# Side-chain swaps in a nanobody against a cytoplasmic protein

The target was a cytoplasmic protein, or possibly one domain of it. Its site spanned several strands, their neighbouring loops and one face of a helix.

Target sequence: MKDYMENVLPLGSVVRVNFDEKVEYVITTRGVLLDDETFYDYGGVLHPVGLTAESYKLFNHSDIVEVKFEGYKNKIETQFAAKFKVWRNEFVEKVIEKNKEEKEEQLVEG

Starting nanobody: QVQLVESGGGLVQPGGSLRLSCAASGFNFAFGVVGWYRQAPGKQRELVARFSSAVPNKYADSVKGRFTISGDNAKNTVYLQMNSLKPEDTAVYYCNAKKIVFFGDTEPYSYWGQGTQVTVSS

Folding the sequences together gives this model.
Amino acid sequence: MKDYMENVLPLGSVVRVNFDEKVEYVITTRGVLLDDETFYDYGGVLHPVGLTAESYKLFNHSDIVEVKFEGYKNKIETQFAAKFKVWRNEFVEKVIEKNKEEKEEQLVEG
Amino acid sequence: QVQLVESGGGLVQPGGSLRLSCAASGFNFAFGVVGWYRQAPGKQRELVARFSSAVPNKYADSVKGRFTISGDNAKNTVYLQMNSLKPEDTAVYYCNAKKIVFFGDTEPYSYWGQGTQVTVSS
Repeated sequence: MKDYMENVLPLGSVVRVNFDEKVEYVITTRGVLLDDETFYDYGGVLHPVGLTAESYKLFNHSDIVEVKFEGYKNKIETQFAAKFKVWRNEFVEKVIEKNKEEKEEQLVEG
Repeated sequence: QVQLVESGGGLVQPGGSLRLSCAASGFNFAFGVVGWYRQAPGKQRELVARFSSAVPNKYADSVKGRFTISGDNAKNTVYLQMNSLKPEDTAVYYCNAKKIVFFGDTEPYSYWGQGTQVTVSS
């Protein structure tokens, strides 16, 4: 659902994800890019281990199958969530526009 | 200061294997995205494989099933195992490292190695 991004989870939320259903992740990061086309809503670490090279995973809201605990919310978090939505929408628009340009370039080359 | 050193290239017959290494200093692969790229004479540089410990590996269609990318965090090194090599795999192979970009950053920083030649010919 498109509306799921209006409810971005706060830092410290504990979730279970579809790719590793036996464990829980603590959300430590929101908004992660691997490159100019690859976006993830969250970064999280394995509960109770915390941050290690192997415990840090990237995933999207759609990968979450259960929210075990919703993290701390205050006015600053509400303001962040609003900015995050704007930033994410701008990124999506950039990716759509880039894909149109690459498709046009391939047609010219072919 | 970031340094990427590629090794493992060489001359090999069709059907052979090579293992490329990319060792880093000044860059922590645990929070980076490492890619192997290749460039044949007269062609554009293309992505071959991408590794990040946080997500599944990605491969170019032309190498799926033949190449495997992997990382060793203890050695801060990423490997490209290349099996069933074909003449069309002949290229200079470059290691690329990018910092994962977080919300609020303007652009990723990208670092390149100097490349290692792979030649597949009978």

Nothing was tested at the bench, so all structures and binding effects are model predictions. Numbering runs sequentially along each chain, without an antibody scheme. Each step swapped binder residues in the baseline, the best design so far, and swaps were carried forward only where stated.

## Alanine 54 to phenylalanine, valine 55 to isoleucine

For these swaps, the model expected binding to fall. In the binder's CDR2, Ala54 had rested against target Tyr56, Lys57 and Leu58, and Val55 against target Leu34, Tyr40 and Leu58. The variant could not be placed reliably, perhaps because the two larger side chains crowded this patch.

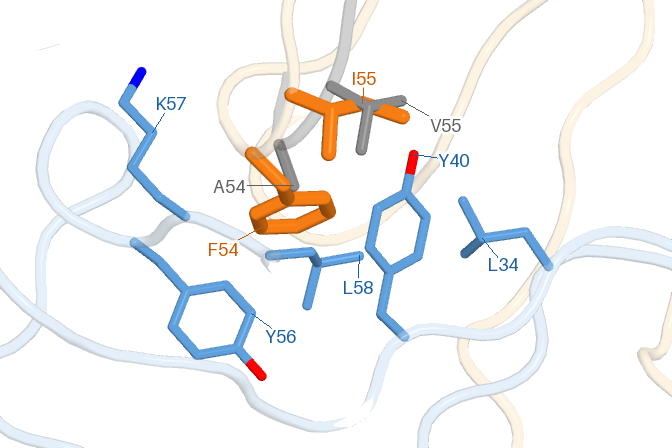
The Phe54 and Ile55 swaps with target Tyr40, Tyr56 and Leu58 (old side chains gray, new ones orange, target residues blue). The close-ups each come from a single predicted structure, whose polar contacts are dashed; the description keeps to bonds found in a majority of the models.

## Phenylalanine 103 to leucine, glycine 104 to proline

Given this CDR3 pair, the model expected diminished binding. Binder Phe103 had lain against the target's helical Phe80, Lys83, Phe84 and Trp87, while Gly104 grazed that tryptophan. No dependable binding geometry emerged. Losing the ring or stiffening the loop could each have been responsible.

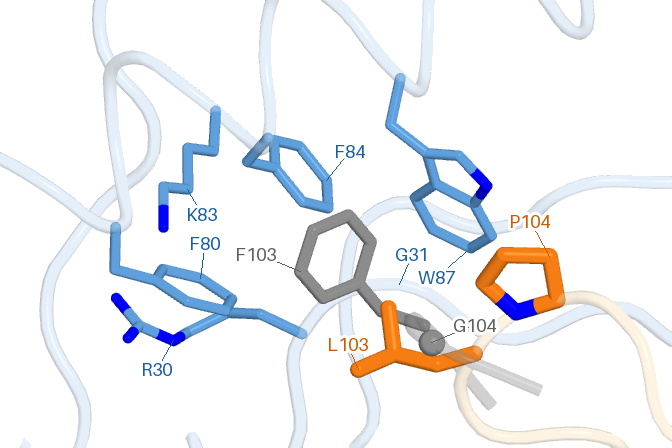
The Leu103 and Pro104 swaps with target Phe80, Phe84 and Trp87.

## Valine 101 to histidine, phenylalanine 103 to glutamine

These swaps were predicted to make the binder less potent than the baseline. Binder Val101 had touched target Leu33 and hydrogen-bonded to it backbone to backbone. The variant's placement was uncertain, plausibly because polar glutamine matched the aromatic helix face poorly.

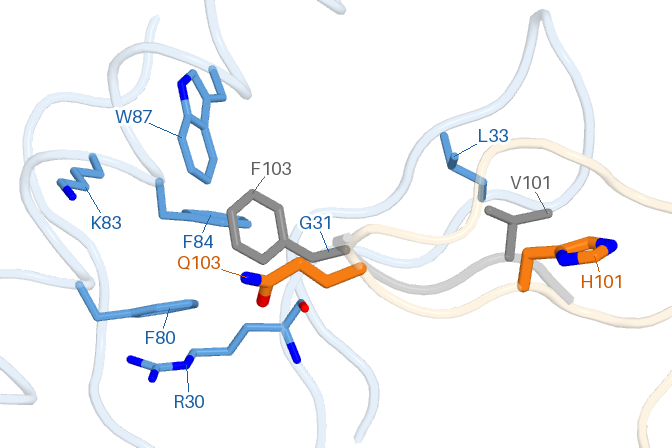
The His101 and Gln103 swaps with target Leu33, Phe84 and Trp87.

## Phenylalanine 31 to tyrosine, phenylalanine 103 to aspartate

Adding these swaps was expected to weaken binding. Binder Phe31, in CDR1, had met target Leu51 and Tyr56. The new complex was poorly defined. Burying aspartate's charge among aromatic rings was a likely cost, although tyrosine's effect was not separated.

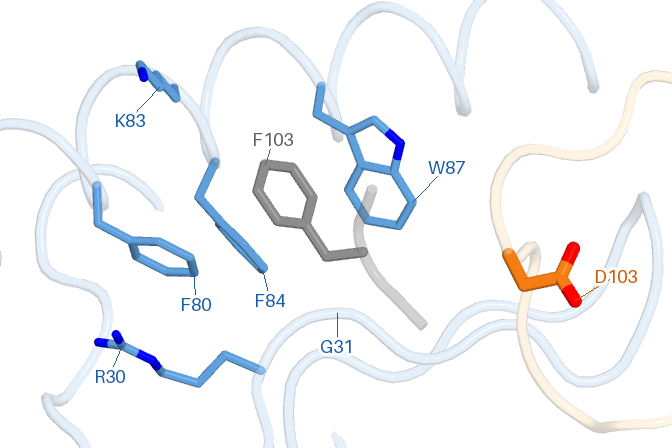
The Asp103 swap, overlaid on the earlier pose, with target Phe80, Phe84 and Trp87.

## Valine 101 to phenylalanine, phenylalanine 103 to asparagine

Carrying this pair, the binder was predicted to be impaired in binding, and it had no trustworthy pose. A ring at binder position 101, previously beside target Leu33, apparently could not replace the one removed from the helix face.

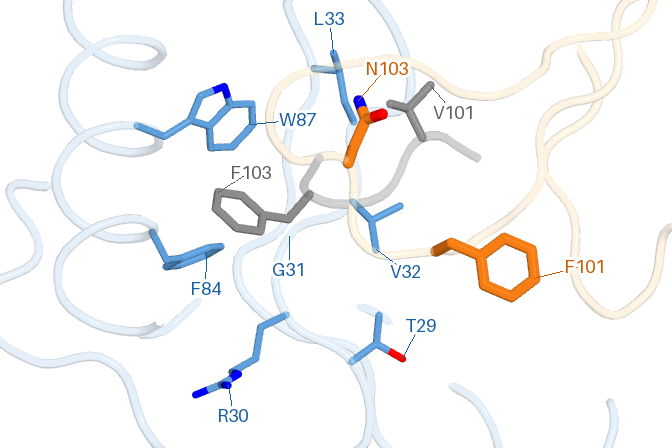
The Phe101 and Asn103 swaps with target Leu33, Phe84 and Trp87.

## Phenylalanine 102 to proline, phenylalanine 103 to tyrosine

As for these swaps, modelled binding was about that of the baseline. Binder Pro102 kept contact with target Thr29 but lost Val32. Binder Tyr103 retained target Phe80, Phe84 and Trp87, lost Lys83, and shifted its backbone hydrogen bond from target Gly31 to Arg30. Binder Val101 released target Leu33, while new contacts formed with target Leu34 and Tyr56. Keeping an aromatic ring probably helped the loop tolerate this rearrangement.

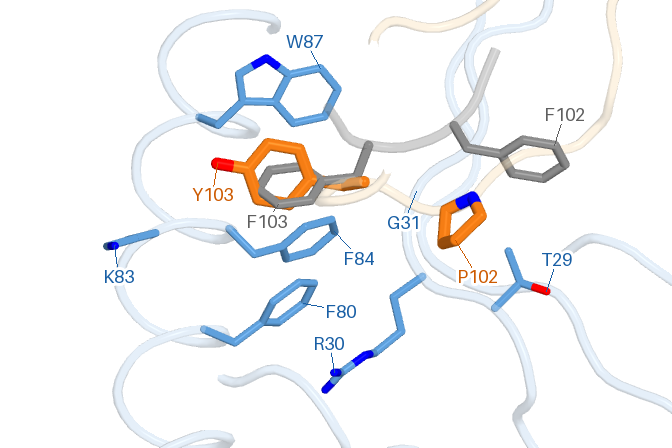
The Pro102 and Tyr103 swaps with target Thr29, Arg30, Phe84 and Trp87.

## Valine 33 to asparagine, serine 53 to glycine, valine 101 to asparagine, phenylalanine 102 to tryptophan

For this set, the model expected binding to drop. The original side chains had made nonpolar contacts with target Thr29, Val32, Leu33 and Leu34, and a hydrogen bond to target Ala53. With no reliable placement, the loss could not be traced to one swap.

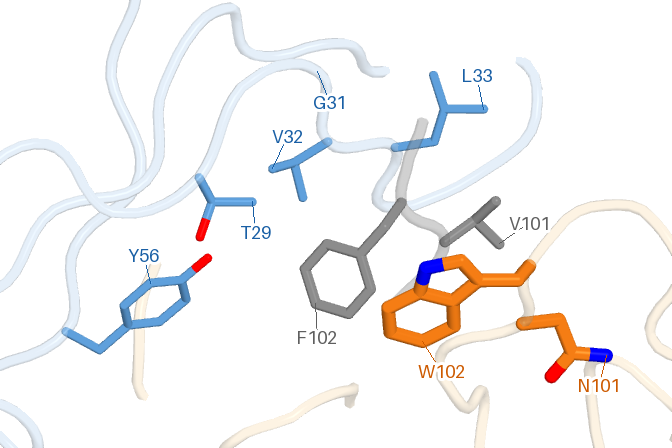
The Asn101 and Trp102 swaps, overlaid on the earlier pose, with target Thr29, Val32 and Leu33.

## Phenylalanine 31 to methionine, alanine 54 to methionine

Given both methionines, the model expected essentially unaltered binding. Binder Met31 kept target Tyr56 but lost Leu51. Binder Met54 lost target Lys57 but kept Tyr56, Leu58 and the backbone hydrogen bond to Leu58, and binder Arg50 gained target Leu34. Methionine's flexibility may have let it fit.

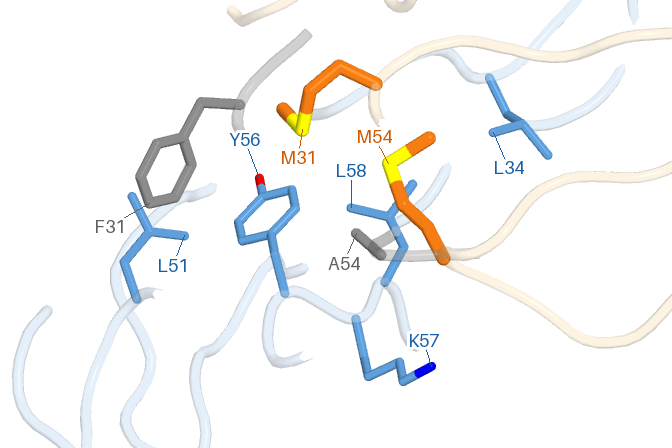
The Met31 and Met54 swaps with target Leu51, Tyr56 and Leu58.

## Valine 101 to arginine, aspartate 105 to glycine

These swaps were predicted to render the binder more potent, and the variant became the baseline. Binder Arg101 preserved valine's contact and backbone bond with target Leu33, while position 105 had no lasting contact before or after. Binder Glu107 moved near the like-charged target Asp36. The contacts did not explain the gain, though a more positive loop might suit the target's nearby aspartates.

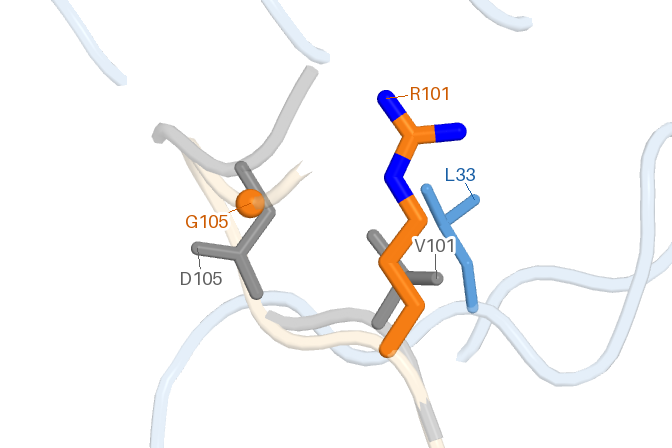
The Arg101 and Gly105 swaps with target Leu33.

## Phenylalanine 102 to leucine, glutamate 107 to arginine

Adding this pair was expected to make little difference to binding. Binder Leu102 only brushed target Thr29, Gly31 and Val32. Binder Arg107 ended the like-charge approach to target Asp36 without finding a partner, and binder Phe31 traded target Tyr56 for Thr52 and Ala53. Looser packing and relieved repulsion may have cancelled.

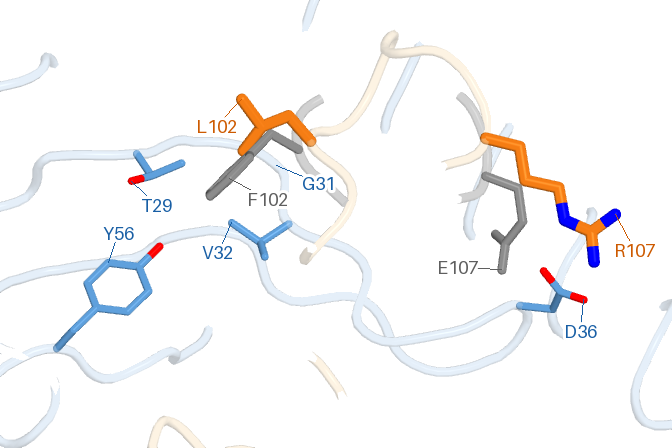
The Leu102 and Arg107 swaps with target Thr29, Val32 and Asp36.

## Serine 53 to phenylalanine, isoleucine 100 to valine

Carrying these swaps, the binder was predicted to bind less well. Binder Phe53 kept the backbone bond to target Lys57 but lacked serine's hydrogen bond to target Ala53. The shorter Val100 reached target Val32 but no longer Leu34, suggesting an underfilled hydrophobic patch. Binder Phe31 also lost target Tyr56.

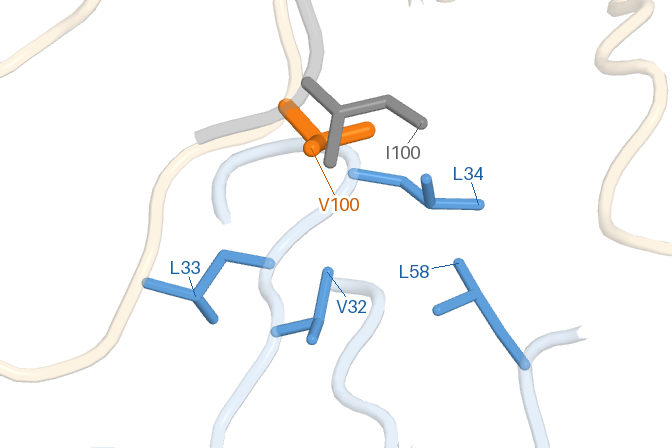
The Val100 swap with target Val32, Leu34 and Leu58.

## Phenylalanine 31 to valine, arginine 50 to leucine, phenylalanine 103 to serine, glutamate 107 to glycine

With this set, modelled binding was far looser, and the complex was ill-defined. Binder Arg50 had formed a salt bridge with target Asp35 and a hydrogen bond with target Thr38, which leucine cannot reproduce. Removing both aromatic rings as well probably outweighed any relief from losing the glutamate.

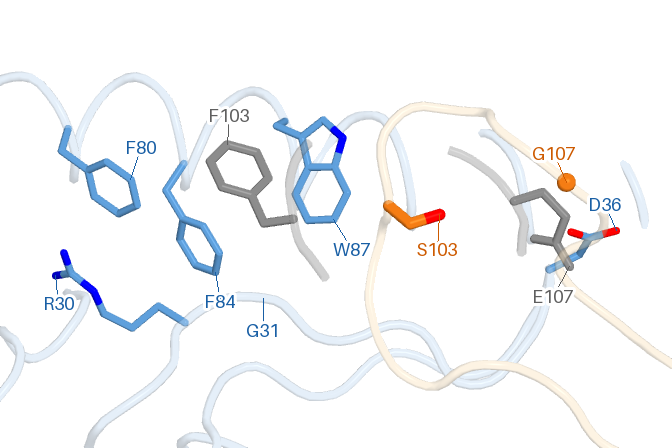
The Ser103 and Gly107 swaps, overlaid on the earlier pose, with target Asp36, Phe84 and Trp87.

## Lysine 98 to arginine, isoleucine 100 to phenylalanine

For these swaps, the model expected binding to rise sharply, and both entered the baseline. Binder Arg98, like lysine, only skimmed target Leu34 and Asp35. Binder Phe100 kept isoleucine's contacts with target Val32 and Leu34 and added Tyr56 and Leu58. A ring spanning this hydrophobic patch was the likelier cause, although neither swap was tried alone.

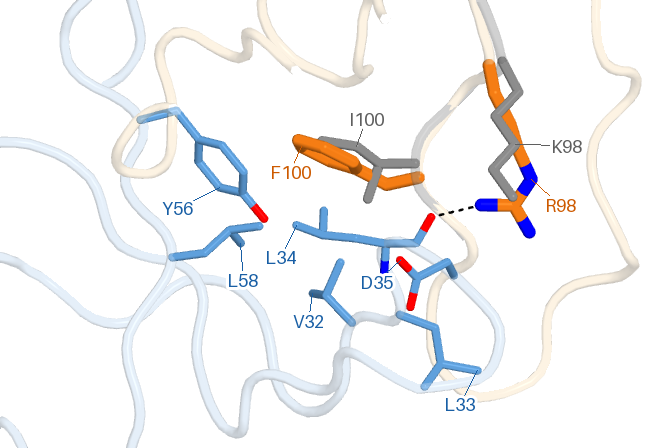
The Arg98 and Phe100 swaps with target Val32, Leu34, Asp35, Tyr56 and Leu58.

## Alanine 30 to threonine, serine 53 to leucine, lysine 99 to glutamate, tyrosine 109 to asparagine

Given this set, the model expected improved binding, and all four swaps were kept. Binder Thr30 stayed against target Ala53. Binder Leu53 added a nonpolar contact there and retained the backbone bond to target Lys57, while positions 99 and 109 remained off the interface. Binder Val55 lost target Leu34, and binder Glu107 left target Asp36. Added packing and reduced repulsion may both have helped.

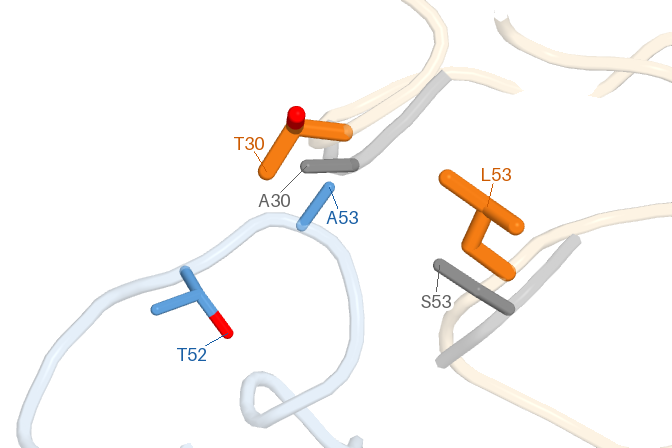
The Thr30 and Leu53 swaps with target Thr52 and Ala53.

## Phenylalanine 31 to isoleucine, alanine 54 to leucine

This pair was predicted to render the binder much less potent. Binder Ile31 lost target Leu51 and Tyr56. Binder Leu54 still met target Tyr56 and Leu58, but lost Lys57 and the backbone bond to Leu58. Binder Thr30 and Leu53 also lost their contacts. These branched side chains seemingly unseated both loops where flexible methionines had been accommodated.

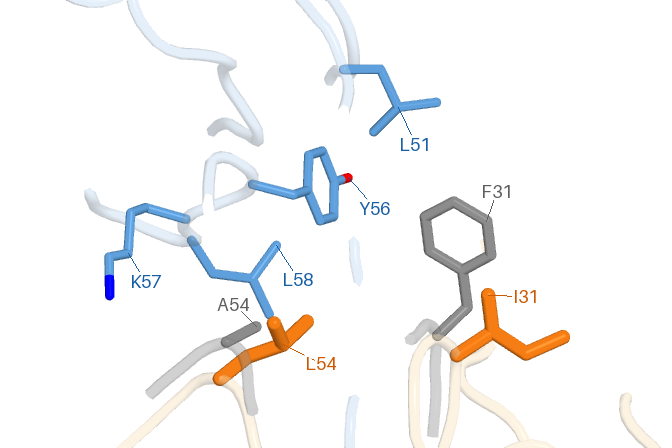
The Ile31 and Leu54 swaps with target Leu51, Tyr56, Lys57 and Leu58.

## Phenylalanine 29 to leucine, valine 33 to threonine

Adding these swaps was expected to leave binding much the same. Binder position 29 stayed off the interface. Binder Thr33, similar in shape to valine, sat more firmly against target Leu34, with no apparent benefit.

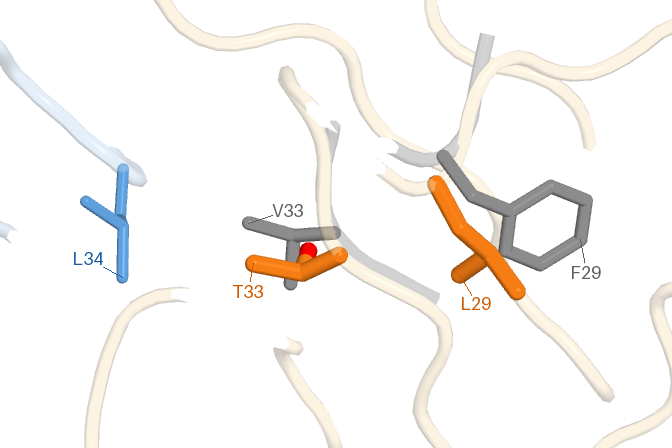
The Leu29 and Thr33 swaps with target Leu34.

## Threonine 30 to leucine, phenylalanine 31 to methionine, phenylalanine 100 to tryptophan, phenylalanine 103 to histidine

Carrying this set, the binder was predicted to be severely impaired and could not be positioned with confidence. Tryptophan may have overfilled the patch around target Val32 and Leu58, and the smaller, more polar histidine may have suited the helix face poorly. Neither effect was isolated.

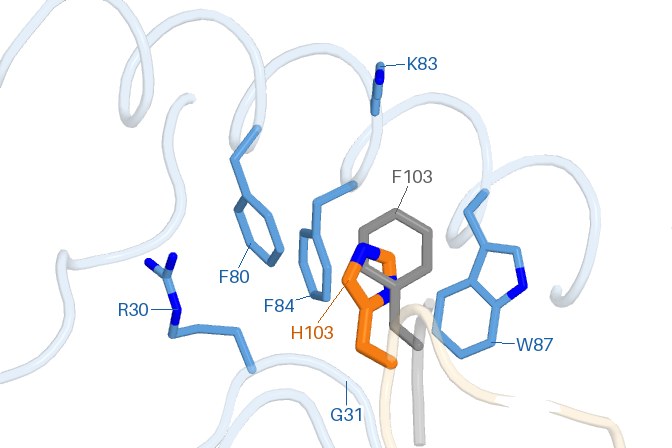
The His103 swap, overlaid on the earlier pose, with target Phe80, Phe84 and Trp87.

## Arginine 50 to lysine, leucine 53 to arginine, arginine 98 to histidine, phenylalanine 103 to arginine

As for these swaps, modelled binding was looser than the baseline's. Binder Lys50 kept the salt bridge to target Asp35 but lost the bond to Thr38. Binder Arg53 and His98 traded packing for hydrogen bonds to the backbones of target Ala53 and Leu34, respectively. Binder Arg103 still lay against the helix's aromatic residues but lost target Lys83, possibly through charge repulsion.

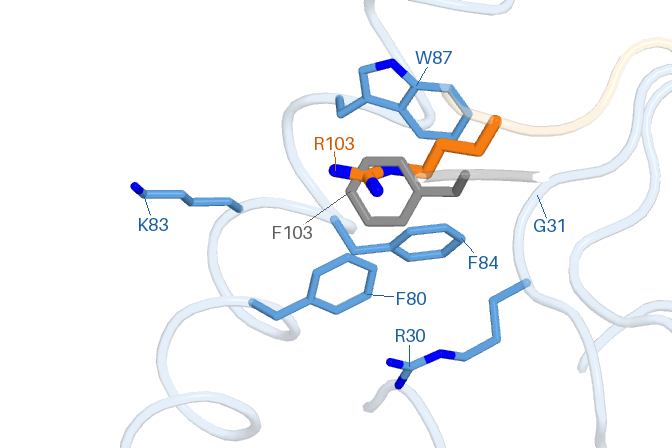
The Arg103 swap with target Phe80, Lys83, Phe84 and Trp87.

## Threonine 106 to glutamate, proline 108 to alanine

For this pair, the model expected binding to hold roughly steady. Neither CDR3 position made lasting contact with the target before or after.

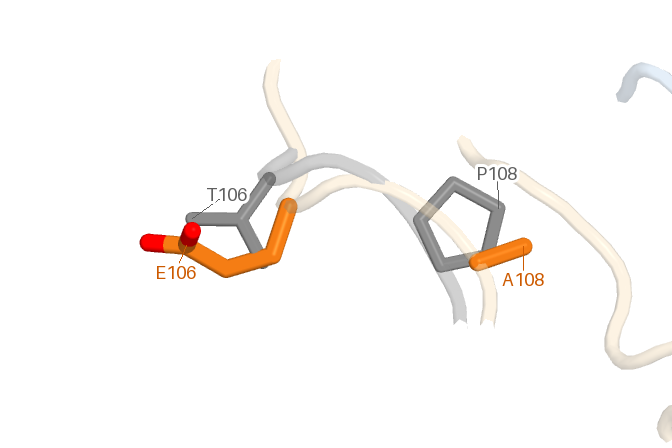
The Glu106 and Ala108 swaps, with no target residue close enough to be drawn.

## The resulting design and what the target favored

The best design carried Thr30, Leu53, Arg98, Glu99, Phe100, Arg101, Gly105 and Asn109. It was predicted to bind far better than the starting nanobody, through a confidently modelled interface.

Final sequence: QVQLVESGGGLVQPGGSLRLSCAASGFNFTFGVVGWYRQAPGKQRELVARFSLAVPNKYADSVKGRFTISGDNAKNTVYLQMNSLKPEDTAVYYCNAREFRFFGGTEPNSYWGQGTQVTVSS

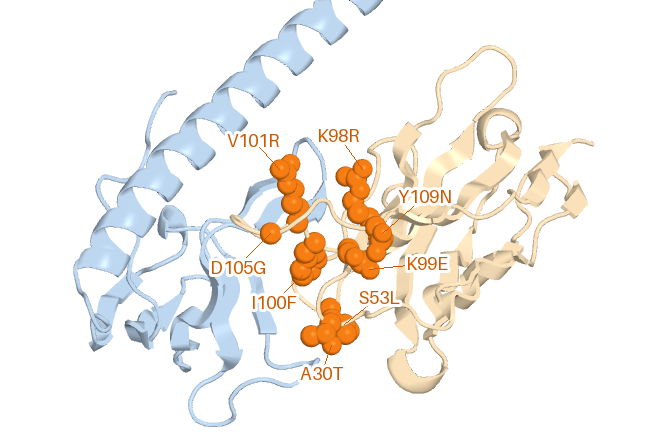
The whole final complex, with the target pale blue, the binder pale orange and side chains differing from the start as orange spheres.

The predictions favored phenylalanine at three binder positions: 100, spanning target Val32, Leu34, Tyr56 and Leu58; 103, against the aromatic helix face, where tyrosine was also tolerated; and 31, beside target Leu51 and Tyr56. They also favored binder Arg50 facing target Asp35 and Thr38, leucine at 53, a small residue at 54, and backbone hydrogen bonds from binder positions 54, 101 and 103. Position 101 accepted arginine, and 102 tolerated smaller nonpolar residues.

The predictions argued against non-aromatic residues or histidine at binder position 103, valine or tryptophan at 100, valine or isoleucine at 31, and leucine or phenylalanine at 54. Because every swap came with others, these preferences remain inferences.